The site posed a problem of mixed chemistry: a helical surface where small and nonpolar residues lay among serines and arginines, beside a loop with backbone groups available for hydrogen bonding. A binder had to cover the greasy parts without leaving buried polar groups unpaired. The target was a DUF4160 domain-containing protein from Hyphomicrobiales, and the binder was an 85-residue minibinder. Every structure and effect reported here came from prediction rather than measurement.

Target sequence: MPVVAMVDGVKIEFYPDEHPPPHFHARYAEHVAQIEIRTAKVLRGSLPPAKLGRVLSWASRHYMGLMDAWTAVEELRKPEKIDD

Starting binder: QIWTKYRTKDGKILAIAEDGDDAYAALARKMKDYIRVPAYRPMSKEELKKPKLTLIDNDTGETIEIPKSDLTFLGEVSQLSFDFQ

Predicted structure:
């Protein structure tokens, strides 16, 4: 799985062959959440509240990088790492 | 856990969750094409009782103070969301 970032121990992943709206997967231990990039909405799953908040704040600072990663995997390319 | 959402006087959304002795506050702002969450922090129950809530902007380090008198209740949700219409 392409991991583009690590945010407070949460892996930020993009999977190919997924449908809109553009989203990423945030994985922390057994927890995984699908988070919509544009709206910051948790589409599926969950994270502990402390982790969720840090991920959402981080994601809002990296909106364009997250959208670029979505486009990359849609086009079957390796997404670039997103530095904080 | 349940997130209680409020609208601030300047049009942001403040969401507060309590989980036992822990509490969390998140602040969101509508941008043209996306939602920004400039502030998120843990809170104590004592802090939640104060007449003003204090957050830190995660990008600038600046203090954000939100008087409770400025808040308008929007509702409660089981999954955090920021609906600006």
């Amino acid at each position: 799985m392409p991991v583009v970032a690590m945010v407070d121990g949460v892996k930020i992943e993009f999977y190919p062959d997924e449908h809109p709206p553009p989203h990423f997967h945030a994985r922390y231990a057994e927890h995984v959440a699908q988070i919509e990039i544009r709206t910051a909405k948790v589409l599926r799953g969950s994270l502990p509240p402390a982790k969720l908040g840090r991920v959402l704040s981080w994601a809002s600072r990296h909106y364009m990088g997250l959208m670029d990663a979505w486009t990359a995997v849609e086009e079957l390319r390796k997404p670039e790492k997103i530095d904080d | 856990q349940i997130w209680t959402k409020y609208r601030t006087k300047d049009g942001k959304i403040l969401a507060i969750a309590e989980d036992g002795d822990d509490a969390y506050a998140a602040l969101a702002r509508k941008m043209k094409d996306y939602i920004r969450v400039p502030a998120y922090r843990p809170m104590s129950k004592e802090e939640l009782k104060k007449p003003k809530l204090t957050l830190i902007d995660n990008d600038t380090g600046e203090t954000i103070e939100i008087p409770k008198s400025d808040l308008t209740f929007l509702g409660e949700v089981s999954q955090l969301s920021f609906d600006f219409q």

Each candidate was made from, and compared with, the best design so far, called the baseline.

## Candidate 1

With A26L and I35L, predicted binding went up. On the binder's third strand, A26 had made no steady contact, whereas leucine reached target G53, plausibly filling the space over a residue with no side chain. Loop position 35 kept its backbone hydrogen bond with target R38 and its packing against T39. Binder W3, A17 and S81 also gained contacts. Neither edit was tested alone, and both entered the baseline.

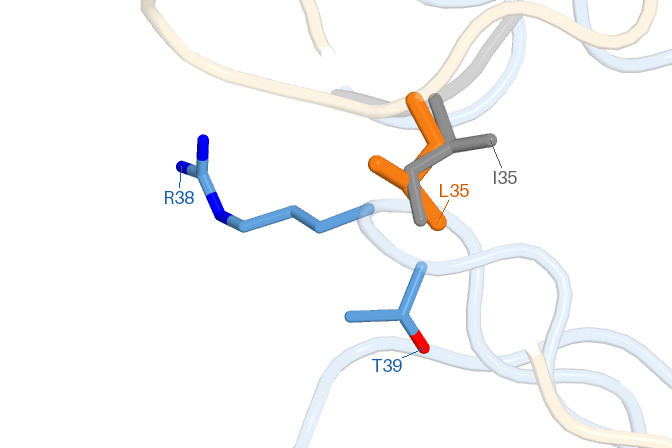
I35L beside target R38 and T39, with the old side chain gray, the new one orange and target residues blue. In every panel, a dashed line is a polar contact in that particular model; the text counts only contacts that most of the models share.

## Candidate 2

Y40S and D59Y rendered the binder far less potent in the prediction. Y40, on the fourth strand, had lain against target A50, G53 and R54 and hydrogen-bonded to the A50 backbone, while loop residue D59 had only grazed target R61. No reliable complex emerged, perhaps because serine could not match tyrosine's reach.

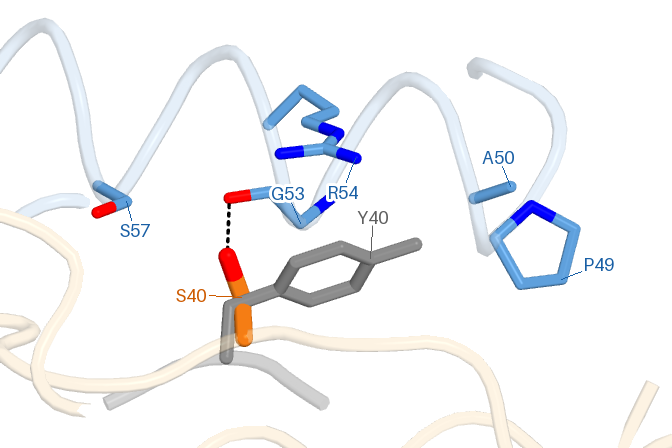
Y40S with target P49, A50, G53, R54 and S57.

## Candidate 3

Edited by Y34G and R36P, the binder was expected to bind much less strongly. Y34 had rested on target R38 and Y63, and R36 had hydrogen-bonded to the backbone of target S60. The variant could not be placed with confidence. Glycine loosens a backbone and proline constrains it, so either may have distorted this binder loop.

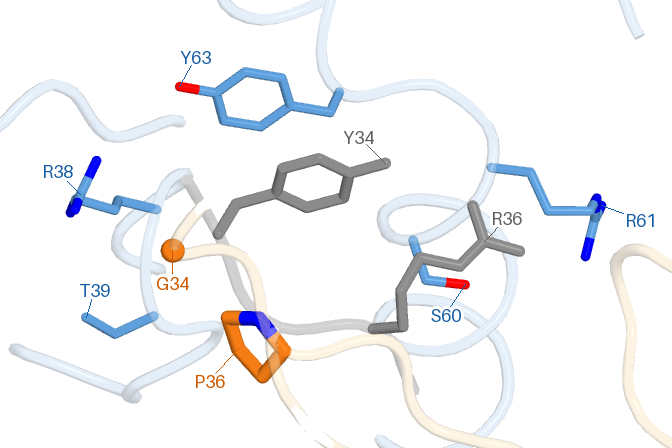
Y34G and R36P with target R38, S60 and Y63.

## Candidate 4

Against the baseline, the variant with Y40K and F82V was predicted to bind far more weakly. Its position on the target was uncertain. Lysine probably made a poor substitute for a ring lying against positively charged target R54, and valine shrank the binder tail residue that had covered target A40.

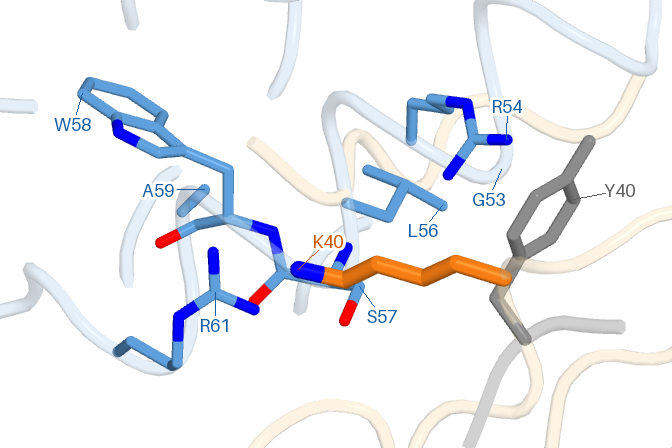
Y40K, laid onto the earlier design's pose, with target G53, R54 and S57.

## Candidate 5

What Q1L and D33Q did was sharply reduce computed binding. The binder's first residue still met target P49, and loop position 33 still only brushed target R38 and Y63. Elsewhere, binder A17 lost target P49 and binder L80 lost target L52. These modest changes did not explain so large a drop.

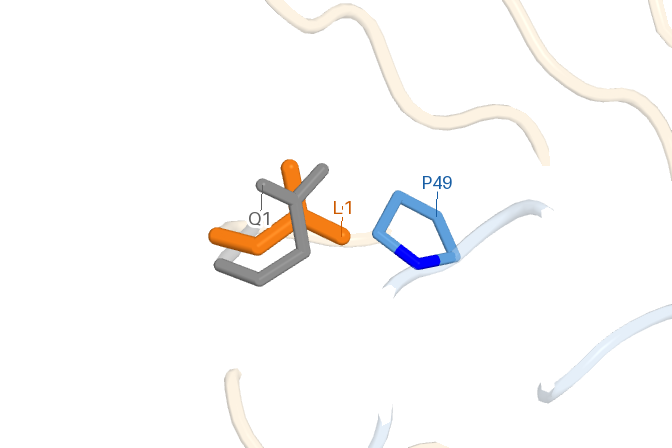
Q1L beside target P49.

## Candidate 6

The outcome of L26K and Q79A was a large loss of predicted binding. No dependable arrangement was found. Lysine would have put a charge where leucine had covered target G53, and alanine could not supply the hydrogen bonds from loop residue Q79 to the backbone of target V42 and L43. Either could have been responsible.

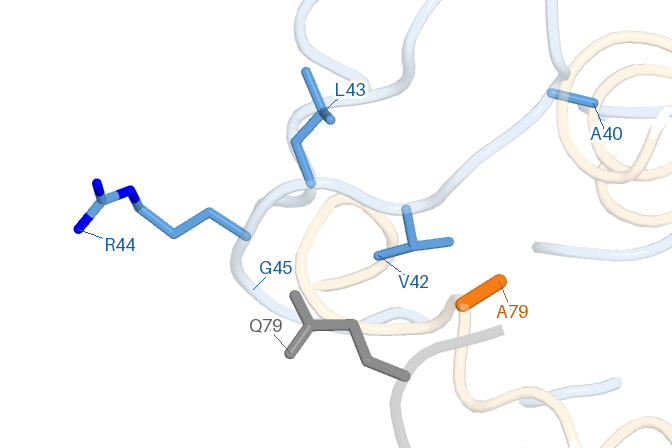
Q79A, laid onto the earlier design's pose, with target V42, L43 and G45.

## Candidate 7

With W3I and V37W, modelled binding fell steeply. W3, on the first strand, had covered target P49 and L52, while loop residue V37 had nestled against target L56, S57 and S60. The variant had no clear binding mode, possibly because one patch was left underfilled and the other crowded.

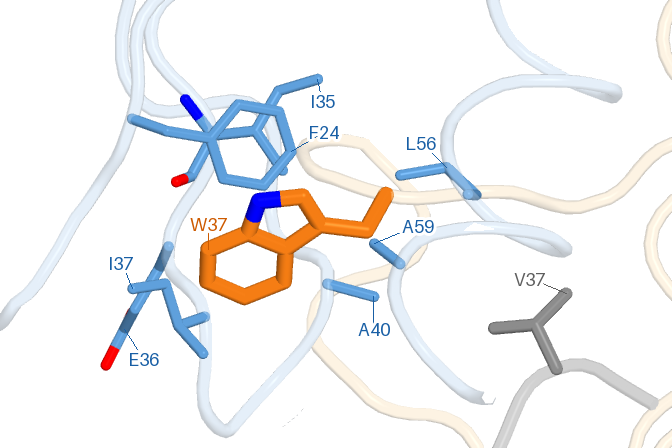
V37W, laid onto the earlier design's pose, with target I37, A40 and L56.

## Candidate 8

Y40L and Q79D made the binder less potent by prediction. Neither new residue held a steady contact, so the hydrogen bonds to the backbone of target A50, V42 and L43 disappeared. That was consistent with the side chains of leucine and charged aspartate lacking a donor. A new salt bridge between binder D59 and target R61 apparently did not compensate.

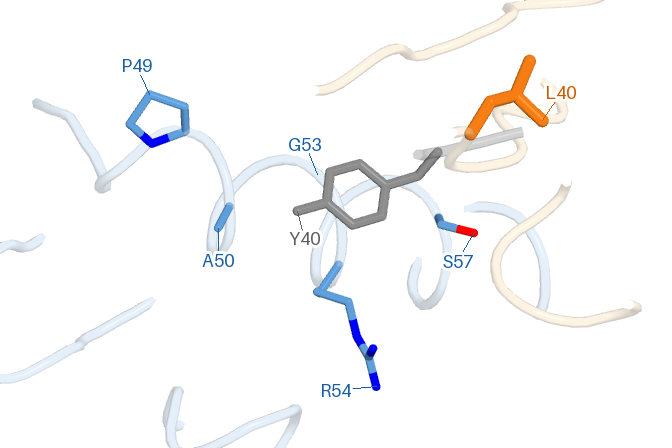
Y40L with target A50, G53 and R54.

## Candidate 9

Given Y24M and V37Y, the binder was expected to hold the target much less strongly. Y24, on the third strand, had lain over target P49 and A50, and the edited complex was too uncertain to interpret. Aromatic rings stack well on proline, so methionine may have fitted less well, while tyrosine may have been too bulky near target L56.

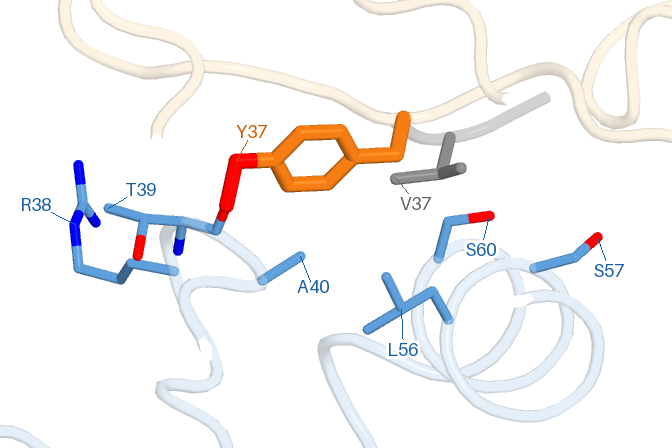
V37Y with target L56, S57 and S60.

## Candidate 10

The variant with V37L and L80F was computed to bind far more weakly than the baseline. Loop residue L80 had touched target L52 and paired with the backbone of V42. Although both edits kept nonpolar side chains, no convincing complex remained, suggesting that shape mattered at one or both positions.

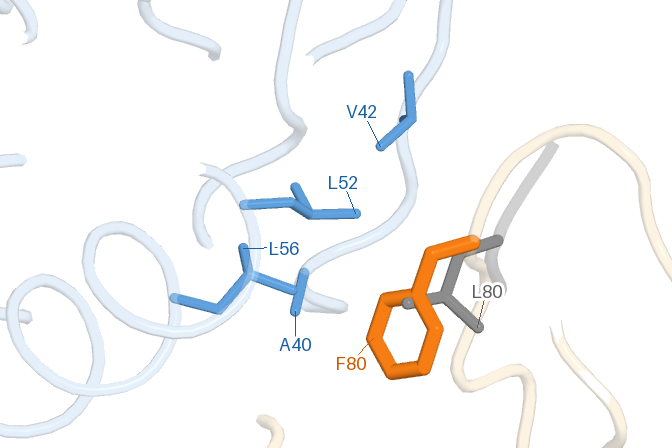
L80F with target A40, V42, L52 and L56.

## Candidate 11

Y34I and D59Q greatly reduced predicted binding. Isoleucine kept the contact with target Y63 but lost R38, whose charged group can lie favorably against an aromatic ring. Binder Q59 and N58 settled against target R61, while binder F82 left target A40. The missing ring was a plausible cause, though it was not isolated.

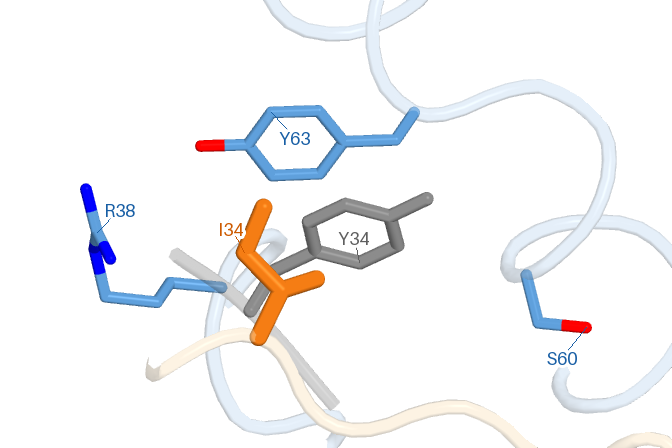
Y34I with target R38, S60 and Y63.

## Candidate 12

The result of L80K and F82N was a heavy loss of modelled binding. Polar side chains replaced two nonpolar ones that had met target L52 and A40, and the binder no longer had a well-defined position. Its tail probably needed those greasy contacts to stay seated.

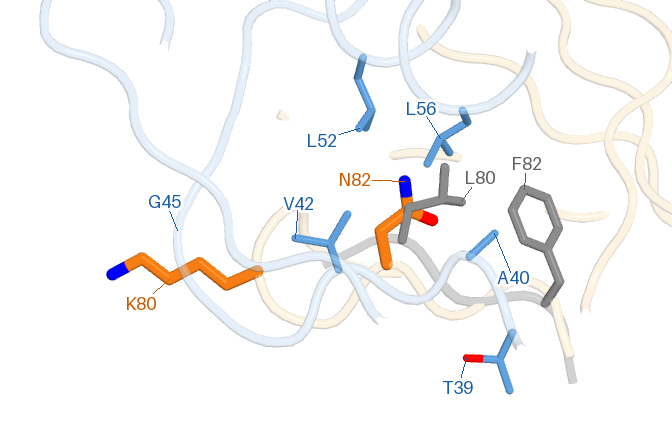
L80K and F82N, laid onto the earlier design's pose, with target A40, V42 and L52.

## Candidate 13

With Y34W and L35T, predicted binding went far down. The original pair had gripped target R38, T39 and Y63, but the variant gave no trustworthy structure of the complex. The larger ring may not have fitted, or threonine may have offered target T39 too little nonpolar surface.

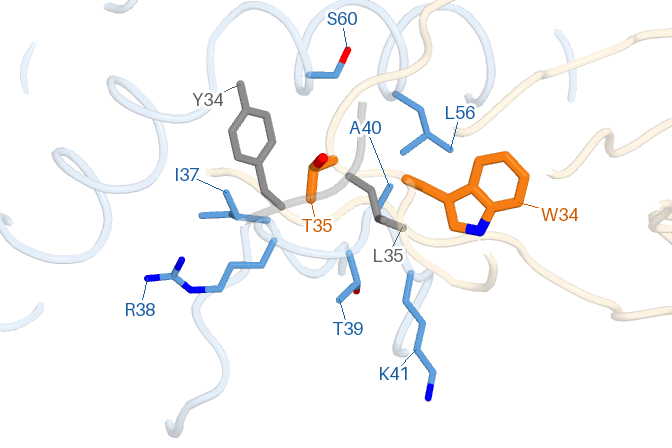
Y34W and L35T, laid onto the earlier design's pose, with target R38, T39 and A40.

## Candidate 14

A23V and N58L rendered the binder far more potent in the prediction. Position 23, on the third strand, had no steady contact before or after. Loop position 58 traded a hydrogen bond to target S57 for packing and a backbone hydrogen bond with R54, whose long aliphatic stem may suit leucine. Binder D19 and D33 gained contacts while Y40 left target A50 and G53, suggesting that the interface had resettled. Both edits joined the baseline, with the credit undivided.

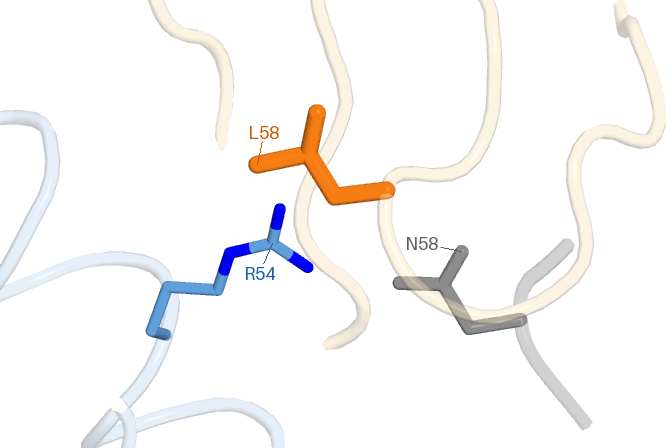
N58L beside target R54, with the old binder laid onto the new pose.

## Candidate 15

Edited by A17R and V37S, the binder was expected to bind much less strongly. A17, on the second strand, had sat against target P49, and V37 against target L56. The new contacts could not be assigned reliably. Arginine may have crowded the proline, and serine would have covered the leucine poorly.

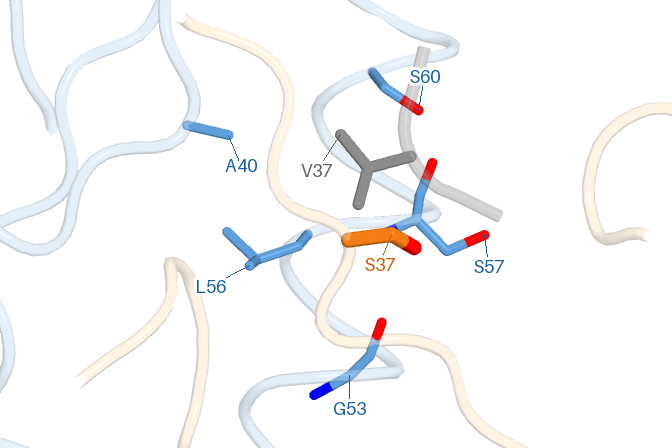
V37S, laid onto the earlier design's pose, with target L56, S57 and S60.

## Candidate 16

Compared with the baseline, the variant with L26I and S81T was predicted to bind more weakly. Isoleucine touched target L52 and L56 as well as G53, and loop position 81 stayed on target K41. Other contacts shifted both ways: binder V37 and A39 gained hydrogen bonds to target S57, while binder D59 lost its own and binder D33 lost one to target R38. The contacts gave no clear explanation.

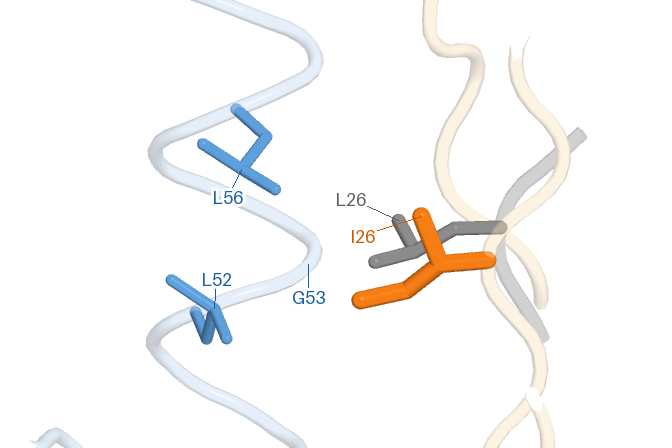
L26I with target L52, G53 and L56.

## Candidate 17

What R36M and P42L did was boost computed binding. R36 had only skimmed target S60 and R61, whereas methionine packed against S60. Removing a positive charge near target R61 may also have helped. Position 42, on the fourth strand, made no steady contact either way, though an indirect contribution remained possible. Both edits were carried into the baseline.

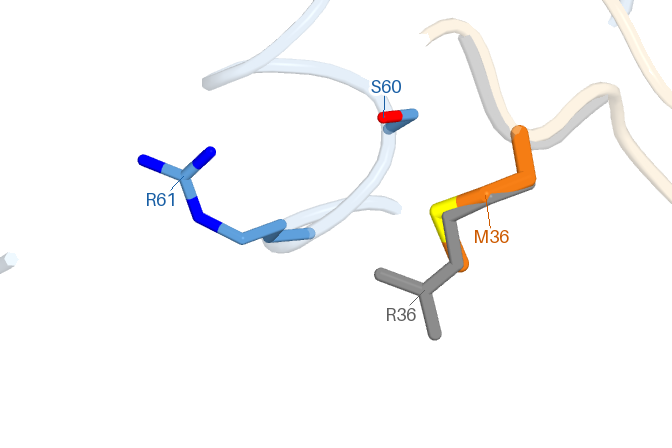
R36M with target S60 and R61.

## Candidate 18

The outcome of A39W and F82I was a large loss of predicted binding. On the fourth strand, A39 had touched only target G53, while tryptophan spread over A50, G53, R54 and S57. However, binder L58 and D59 lost their hold on target R54, and binder V37 lost its backbone pairing with target S57, so the ring may have displaced better contacts. Isoleucine also gave up target A40 and scarcely reached T39.

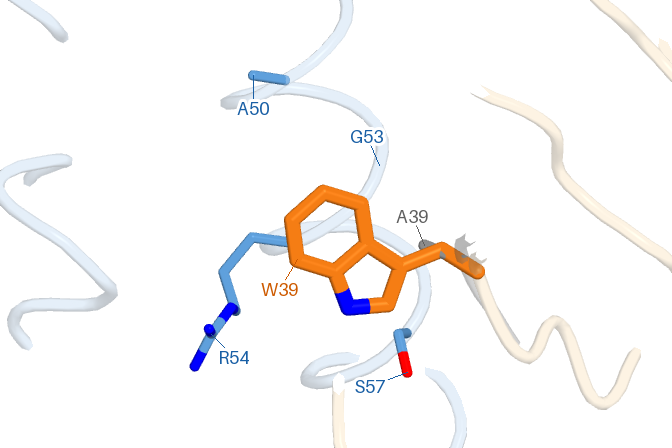
A39W with target A50, G53, R54 and S57.

## Candidate 19

With D19L and M36G, modelled binding dropped sharply. D19, on the second strand, had leaned on target P49, and M36 on target S60. No credible placement was found. Glycine removed the side chain at position 36 and may have loosened the loop, but its effect could not be separated from that of D19L.

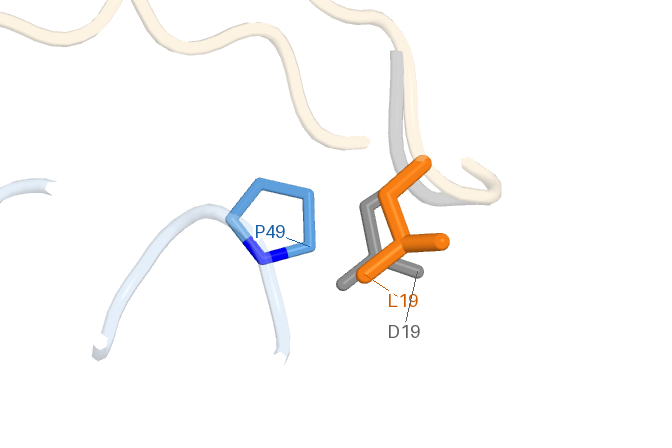
D19L, laid onto the earlier design's pose, beside target P49.

## What the predictions favored

The best design was candidate 17, which carried A23V, A26L, I35L, R36M, P42L and N58L. Its interface was modelled with confidence, and it was predicted to bind far better than the start.

Final binder: QIWTKYRTKDGKILAIAEDGDDVYALLARKMKDYLMVPAYRLMSKEELKKPKLTLIDLDTGETIEIPKSDLTFLGEVSQLSFDFQ

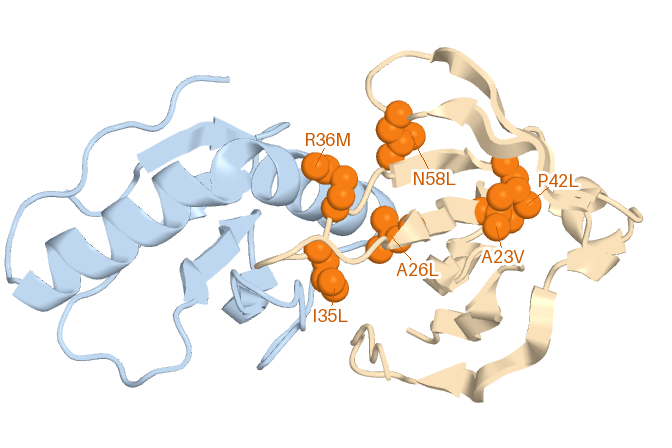
The final complex, with the target pale blue, the binder pale orange and side chains that differ from the start as orange spheres.

Because edits came in pairs, preferences at single positions remained inferences. The predictions favored a binder sheet that surrounded target P49 with aromatic W3 and Y24 and small A17, and covered target G53 with leucine at 26 and alanine at 39. Binder Y40 appeared useful early, but lost much of its contact in the better designs.

In the binder's central loop, they favored tyrosine at 34 against target R38 and Y63, an aliphatic residue at 35 with its backbone paired to R38, methionine at 36 on target S60, and compact valine at 37 on target L56. Binder L58 and acidic D59 met the target's arginines, with packing on R54 and salt bridges to R54 and R61. The binder's tail did best with a hydrogen-bond donor at 79, leucine at 80 paired to the backbone of target V42, and phenylalanine at 82 on target A40.

The changes to avoid in the binder were any of the tested replacements for V37, Y34 or F82, glycine or proline in the central loop, bulk at 17 or 39, and charge at 26 or 80. Wider contact by one side chain did not improve predicted binding when neighboring interactions were lost along the way.